# Mutating a minibinder against 4a-hydroxytetrahydrobiopterin dehydratase

The target is 4a-hydroxytetrahydrobiopterin dehydratase from Dinophyceae.

Target sequence: MASSALRRLSGVEVSKAMGKLSPQWRLSSDSSECIHRTFQFRDFIGAFGFMSRVALVAEKADHHPNWSNVYSTVEVKLWTHDAGGLTDKDFSLASAMDKAAADTGLADGTS

Starting binder, the first baseline: SEEEKKKEDEAFWKFLEYFANASREKQQEMLKYGPGFDAKNAKYSGTISYDDHLELFRQMFRAIVKAAQ

This is the structural model for those sequences.
Amino acid sequence: MASSALRRLSGVEVSKAMGKLSPQWRLSSDSSECIHRTFQFRDFIGAFGFMSRVALVAEKADHHPNWSNVYSTVEVKLWTHDAGGLTDKDFSLASAMDKAAADTGLADGTS
Amino acid sequence: SEEEKKKEDEAFWKFLEYFANASREKQQEMLKYGPGFDAKNAKYSGTISYDDHLELFRQMFRAIVKAAQ
């Protein structure tokens, strides 16, 4: 019996959840439904600190992001593979990333 | 042993928490212990995935502990 945390969200549920996140998150369906955001920090130390803050949350949630860091940029994609799309875990982690980015300080001052 | 691995893992996550909440200057100092870190330019070259980040951090943790001995 799958837990509610693994239940794939409907399009309406996704739209509502997206509204609670930073407007910089984007919804994509090119290969599988995911949300993605690119975080730009002032330097690598900021990006690495951000990644370290997120790692603590991801480990506790047993749900980790797909990301690619080059210097001060972190490109993130979130989805739940076993659900074939988006679940509450993806949105909880995205919210934690928004907070971690705000705490770190983005290059343009946005959170 | 499994008990030793569990204790080391707990210490690693406490260290990561310490790093995540440290000042920018302290983070930079600690990063110099990471294998492959370009201290002159304060960065890594190449692409770092989520798993790469955790592995680099574990290596940094081990190097700092060894330096303290």

All structures and binding effects described here, however plausible, are computed predictions rather than measurements.

## Design 1

Problem: Binder Leu31 rests on the target's Phe44 and Phe48, and binder Tyr50 on the target's Ala55, Ala58, His64, Pro65 and Trp67. What do Leu31→Tyr and Tyr50→Val do?

Solution: They are expected to hurt greatly. No reliable bound structure emerges, so contacts cannot explain the result, though valine may be too short to replace the ring.

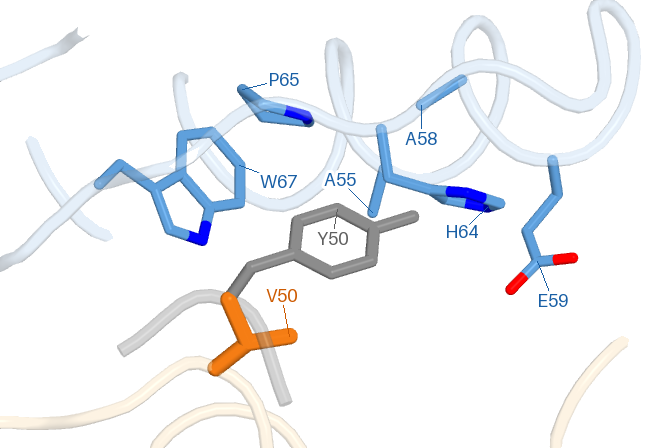
Tyr50→Val beside target Ala55, Ala58, His64, Pro65 and Trp67, with the old side chain gray, the new one orange and target residues blue. In every panel, a dashed line is a polar contact in that particular model; the description keeps to bonds found in a majority of the models.

## Design 2

Problem: Arg24, in the binder's second helix, forms a salt bridge with target Asp43 and touches target Ile45. The binder's loop residue Thr47 meets target Ser68 and Val70. How do Arg24→Lys and Thr47→Lys fare?

Solution: The modelled interface improves, and this design becomes the baseline. Both lysines keep their predecessors' partners, including the salt bridge, so the contacts leave the gain unexplained.

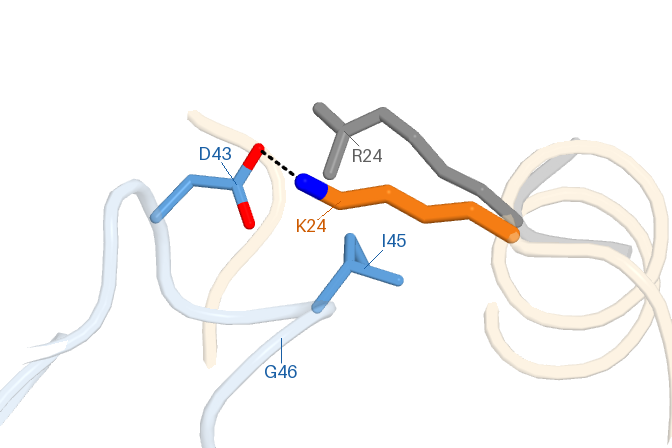
Arg24→Lys with target Asp43, Ile45 and Gly46.

## Design 3

Problem: Binder Leu31 now touches target Phe48, while the binder's loop residue Lys43 lies against target Phe44 and Tyr71. What follows from Leu31→Met and Lys43→Tyr?

Solution: A much weaker binder is expected. Met31 reaches target Phe44, Ile45 and Phe48, but Tyr43 only grazes target Tyr71, and binder Ser49 loses its backbone hydrogen bond to target Trp67. The pair may unsettle the loop.

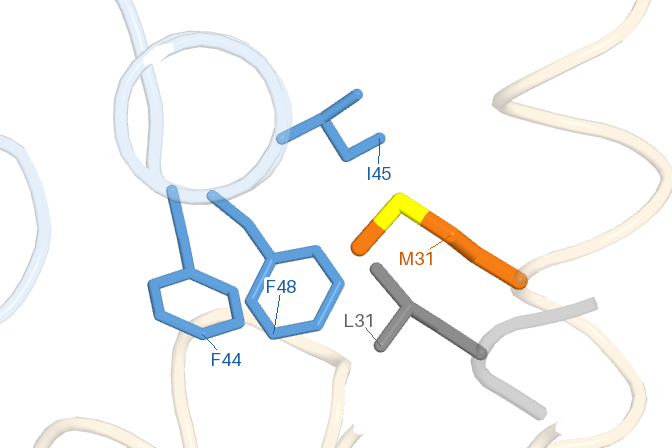
Leu31→Met with target Phe44, Ile45 and Phe48.

## Design 4

Problem: Binder Lys24 pairs with target Asp43. His53, in the binder's third helix, contacts the target's Phe48, Met51 and Trp67 and hydrogen-bonds to its Ser52. What happens with Lys24→Leu and His53→Ile?

Solution: The modelled interface deteriorates sharply. Leu24 touches target Ile45 but cannot form the salt bridge, and Ile53 keeps only target Met51 and Trp67. Losing the charge and losing the flat ring could both contribute.

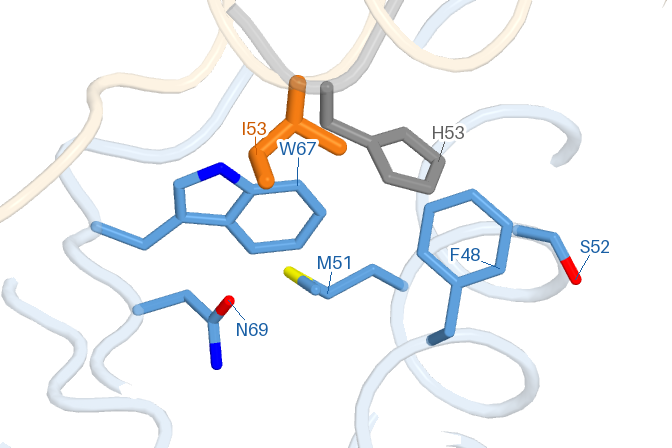
His53→Ile with target Phe48, Met51, Ser52, Trp67 and Asn69.

## Design 5

Problem: Phe19, in the binder's first helix, shares target Phe48 and Ser52 with binder His53. What is the effect of Phe19→Gln and His53→Leu?

Solution: These mutations are expected to hurt badly, and the binder cannot be placed with confidence. With no contacts to inspect, one guess is that target Phe48 favors aromatic neighbors.

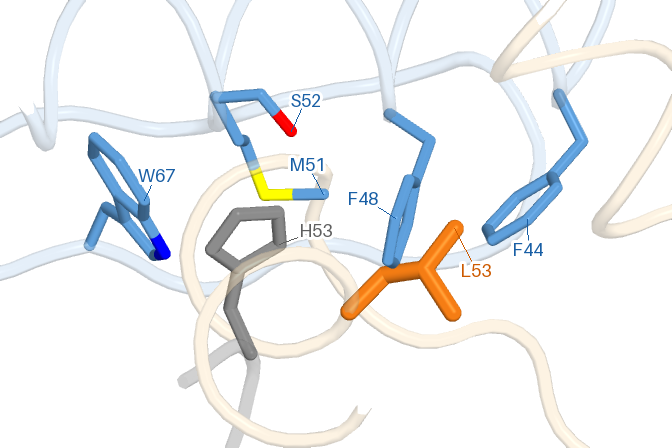
His53→Leu, overlaid on the earlier design's pose, with target Phe44, Phe48, Met51, Ser52 and Trp67.

## Design 6

Problem: Binder Ala20 sits against target Ser52 and Arg53, making a backbone hydrogen bond to the latter. Binder Lys43 touches target Phe44 and Tyr71. What do Ala20→Leu and Lys43→Met bring?

Solution: This is expected to be a far weaker binder. Leu20 keeps both neighbors but loses the hydrogen bond, and Met43 retains only target Tyr71. Binder Phe19 and His53 stop packing against target Ser52, suggesting that leucine's bulk pushes the helices apart.

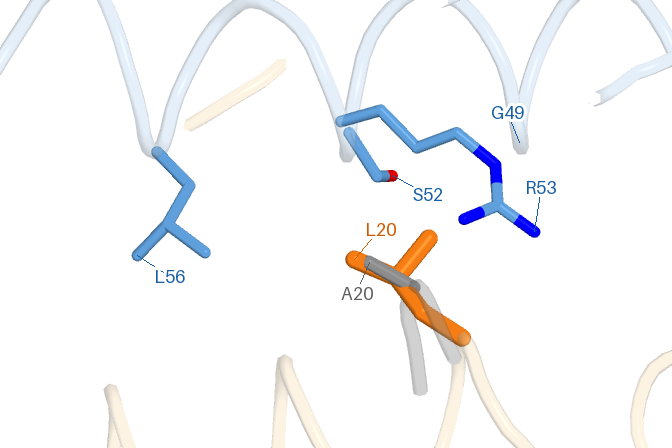
Ala20→Leu with target Gly49, Ser52, Arg53 and Leu56.

## Design 7

Problem: Binder Ala20 adjoins target Ser52 and Arg53, while binder Gln27 just brushes target Ile45 and Gly49. How do Ala20→Asp and Gln27→Thr compare with the baseline?

Solution: The modelled interface deteriorates severely, leaving no trustworthy pose. Although aspartate could in principle pair with target Arg53, it may be too large or too costly to bury here.

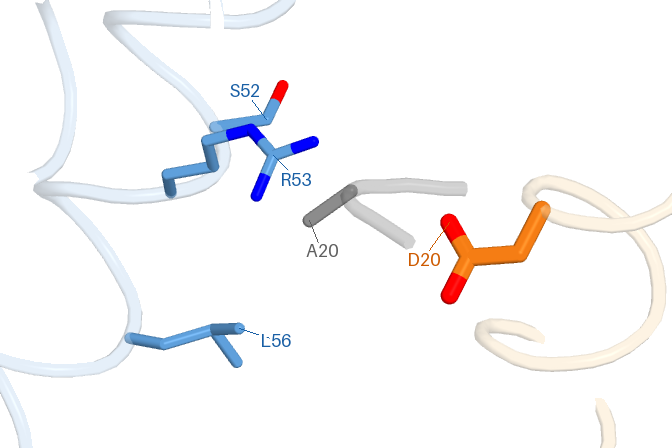
Ala20→Asp, overlaid on the earlier design's pose, with target Ser52, Arg53 and Leu56.

## Design 8

Problem: Binder Ala20 touches target Ser52 and Arg53, and binder Lys43 touches target Phe44 and Tyr71. What about Ala20→Gly with Lys43→Gln?

Solution: The pair is expected to hurt. Gln43 keeps both partners, whereas Gly20 preserves only the backbone hydrogen bond to target Arg53. Removing alanine's methyl group probably costs packing and may loosen the binder's helix.

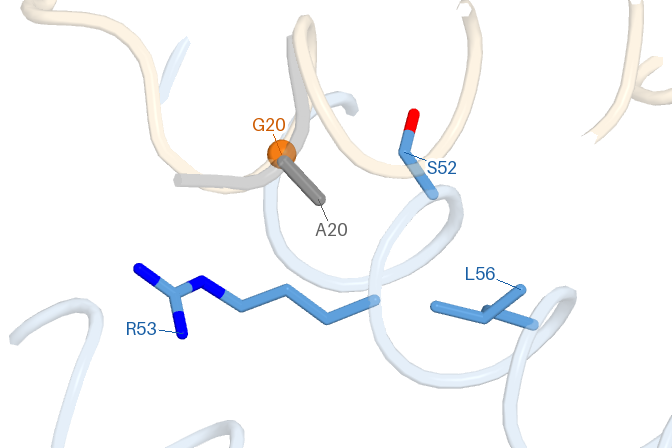
Ala20→Gly with target Ser52, Arg53 and Leu56.

## Design 9

Problem: The binder's loop residue Tyr44 lies on target Phe44 and Phe48, and its Tyr50 spans target Ala55, Ala58, His64, Pro65 and Trp67. What comes of Tyr44→Trp and Tyr50→Leu?

Solution: The result is expected to be a much weaker binder, with no dependable placement on the target. Tryptophan might crowd the loop, or leucine might fit poorly where a ring sat.

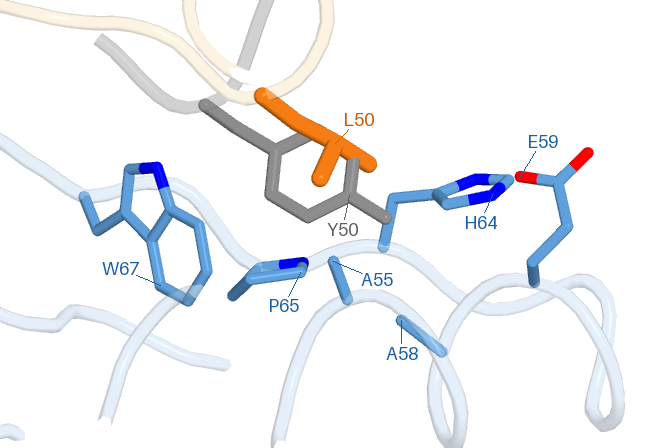
Tyr50→Leu with target Ala55, Ala58, His64, Pro65 and Trp67.

## Design 10

Problem: Trp13, in the binder's first helix, contacts target Glu59, and Gln28, in its second, contacts target Ile45. How do Trp13→Leu and Gln28→Ala fare?

Solution: Together they are expected to help, and both join the baseline. Leu13 only skims target Leu56 and Glu59, Ala28 still meets target Ile45, and binder Leu16 gains target Ala55. Smaller side chains that favor helices may let the binder settle better, though neither mutation is tested alone.

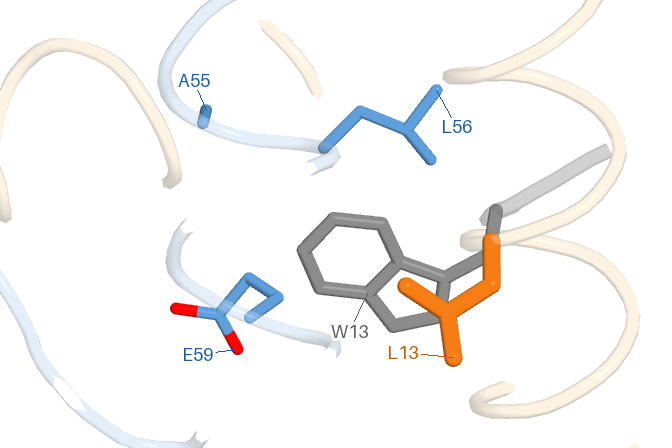
Trp13→Leu with target Ala55, Leu56 and Glu59.

## Design 11

Problem: The binder's loop residue Gly34 has no lasting target contact. Binder His53 touches the target's Phe48, Met51 and Trp67 and hydrogen-bonds to its Ser52. What do Gly34→Met and His53→Phe do?

Solution: This design is expected to be a stronger binder and becomes the baseline. Met34 reaches target Phe44 and Phe48. Phe53 gives up the hydrogen bond but keeps histidine's neighbors and adds target Ala55. Either mutation may contribute by covering more of this hydrophobic surface.

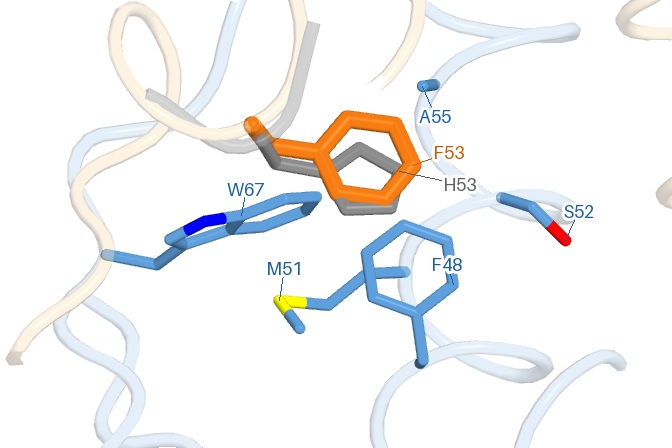
His53→Phe with target Phe48, Met51, Ser52, Ala55 and Trp67.

## Design 12

Problem: Binder Met34 covers target Phe44 and Phe48. The binder's loop residue Ile48 touches target Phe44 and Asn69, sharing a backbone hydrogen bond with the latter. What follows from Met34→Phe and Ile48→His?

Solution: The modelled interface deteriorates. Phe34 touches only target Phe48, and His48 keeps just the backbone bond. Both positions let go of target Phe44, a likely source of the loss.

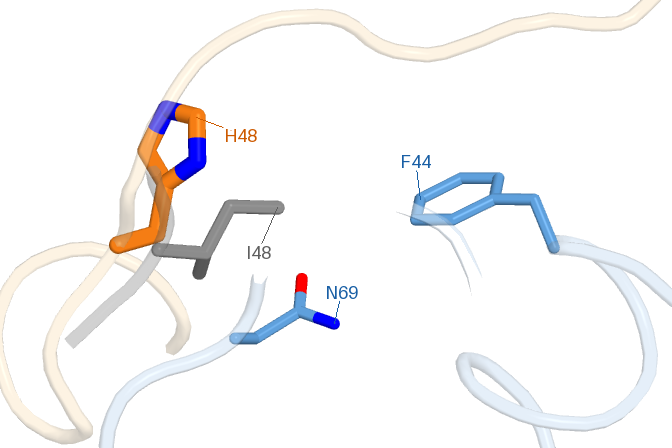
Ile48→His with target Phe44 and Asn69.

## Design 13

Problem: Binder Lys43 touches target Tyr71, and binder Tyr50 now supplements its packing with a hydrogen bond to target Glu59. What happens with Lys43→Glu and Tyr50→Phe?

Solution: Predicted binding is about the same, and the baseline stays. Glu43 still meets target Tyr71, while Phe50 loses the hydrogen bond but keeps target Ala55, Ala58, His64, Pro65 and Trp67. The ring seems to matter more than its hydroxyl.

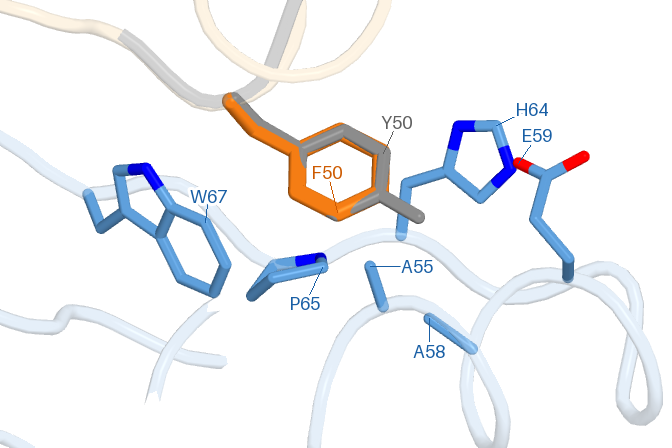
Tyr50→Phe with target Ala55, Ala58, Glu59, His64, Pro65 and Trp67.

## Design 14

Problem: Binder Ala20 nestles against target Ser52 and Arg53, and binder Ile48 against target Phe44 and Asn69. What is the effect of Ala20→Gln and Ile48→His?

Solution: They are expected to hurt greatly. Both backbone hydrogen bonds survive, but Gln20 loses target Ser52 and His48 loses isoleucine's packing. Backbone bonds apparently cannot compensate for poorly fitting side chains.

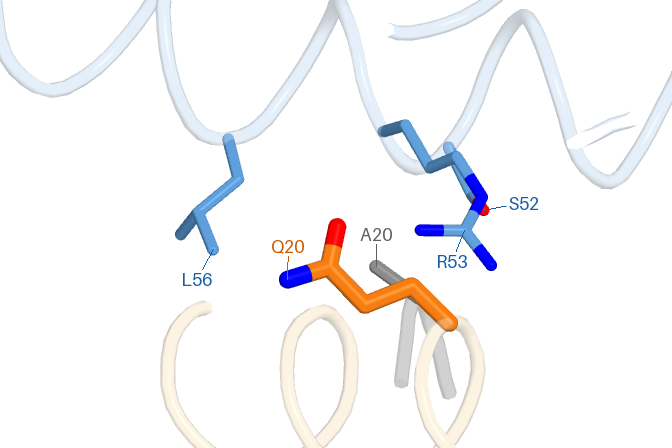
Ala20→Gln with target Ser52, Arg53 and Leu56.

## Design 15

Problem: Binder Leu13 lightly brushes target Leu56 and Glu59, while binder Phe19 rests on target Phe48 and Ser52. What do Leu13→Arg and Phe19→Leu bring?

Solution: A weaker binder is expected. Arg13 finds no stable partner, Leu19 keeps only target Phe48, and binder Met34 loses that same residue. Leucine probably fills this space less completely than a ring.

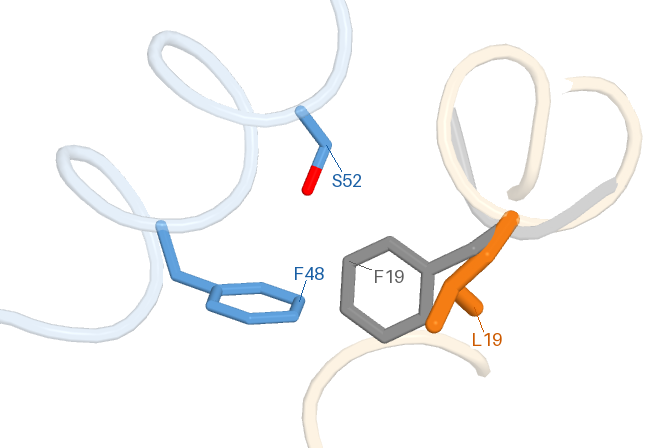
Phe19→Leu with target Phe48 and Ser52.

## Design 16

Problem: Binder Leu16 lies along target Ser52, Ala55 and Leu56. Binder Tyr50 bridges the target's helix at Ala55 and Ala58, loop at His64 and Pro65, and strand at Trp67. How do Leu16→Phe and Tyr50→Val fare?

Solution: The modelled interface deteriorates sharply. Phe16 loses target Leu56, Val50 reaches only target Trp67, and binder Ser49 loses its backbone hydrogen bond to that tryptophan. Valine likely leaves much of the site empty, though Phe16 may share the blame.

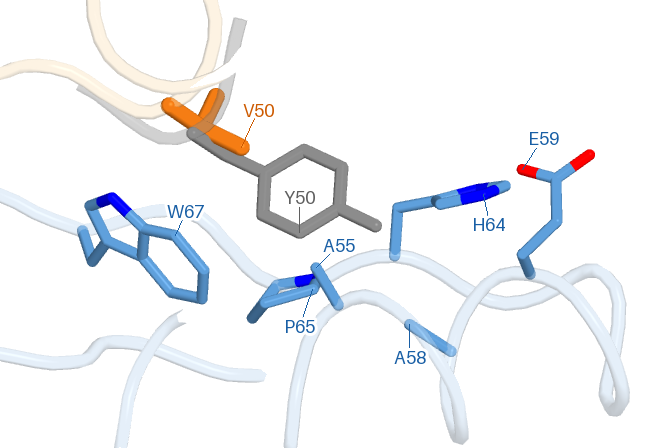
Tyr50→Val with target Ala55, Ala58, His64, Pro65 and Trp67.

## Design 17

Problem: Binder Ala20 meets target Ser52 and Arg53, and binder Lys47 touches target Val70. What comes of Ala20→Ser and Lys47→Glu?

Solution: The modelled interface holds roughly steady, so neither mutation is kept. Ser20 preserves alanine's contacts, presumably because it is nearly as small. Glu47 touches target Ser68 and Val70 and hydrogen-bonds to the serine, with no evident net benefit.

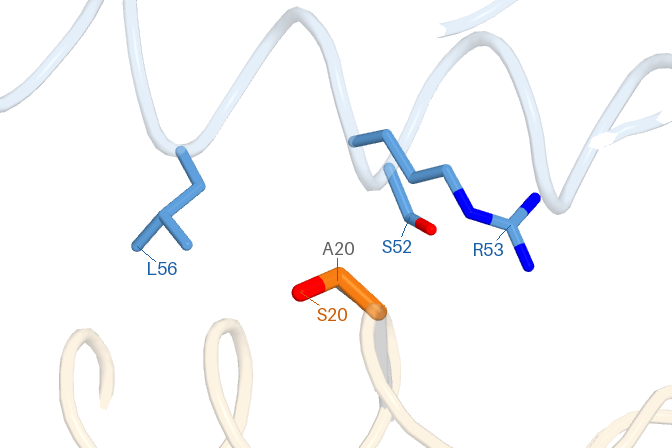
Ala20→Ser with target Ser52, Arg53 and Leu56.

## Design 18

Problem: Binder Lys24 forms a salt bridge with target Asp43 and, like the binder's loop residue Ala42, touches target Ile45. What do Lys24→Phe and Ala42→Val do?

Solution: The mutations are expected to hurt. Phe24 keeps target Ile45 without the salt bridge, Val42 merely grazes target Tyr71, and binder Ile48 loses target Phe44. As in design 4, the missing positive charge is a plausible cause.

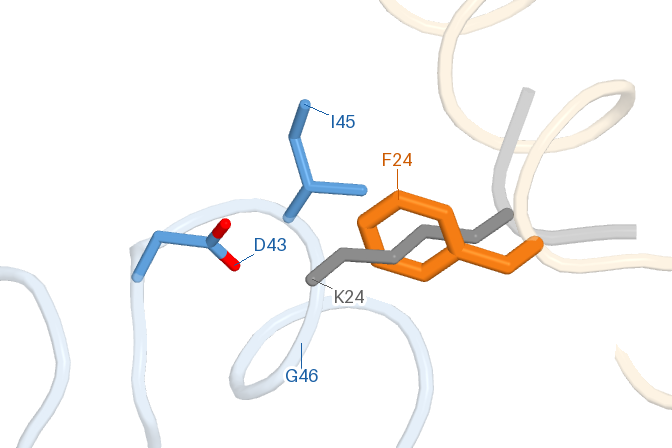
Lys24→Phe with target Asp43, Ile45 and Gly46.

## What the target wants from a binder

Design 11 is the best overall and is expected to be a much stronger binder than the start. It carries Trp13→Leu, Arg24→Lys, Gln28→Ala, Gly34→Met, Thr47→Lys and His53→Phe, and its interface is predicted with confidence.

Final sequence: SEEEKKKEDEAFLKFLEYFANASKEKQAEMLKYMPGFDAKNAKYSGKISYDDFLELFRQMFRAIVKAAQ

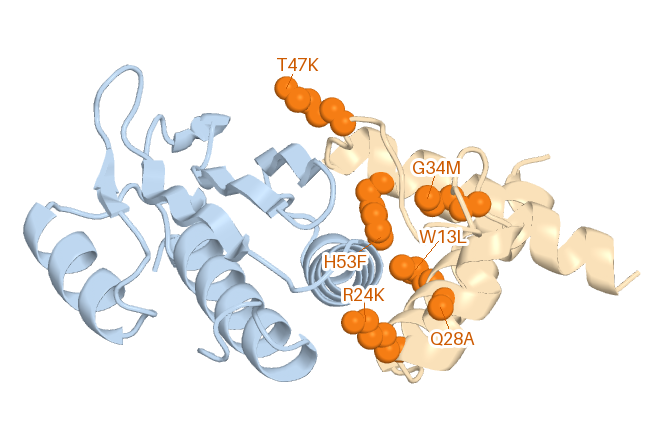
The whole final complex, with the target pale blue, the binder pale orange and side chains that differ from the start as orange spheres.

Because the mutations come in pairs, preferences at single positions are inferences. The predictions favor hydrophobic cover over target Phe44, Ile45 and Phe48, supplied by binder residues including Phe19, Leu31, Met34, Ile48 and Phe57. They also favor aromatic rings beside target Trp67: tyrosine or phenylalanine at binder position 50, and phenylalanine at 53.

Around this core, they favor a small alanine or serine at binder position 20, against target Ser52 and Arg53, and a positive charge at binder position 24, facing target Asp43. Binder positions 43 and 47 appear to tolerate either charge, and 13 and 28 do not seem to need their original bulk.

The binder changes to avoid, by these predictions, are non-aromatic replacements at 19, 50 or 53, glycine or anything larger than serine at 20, hydrophobic replacements at 24, and histidine at 48.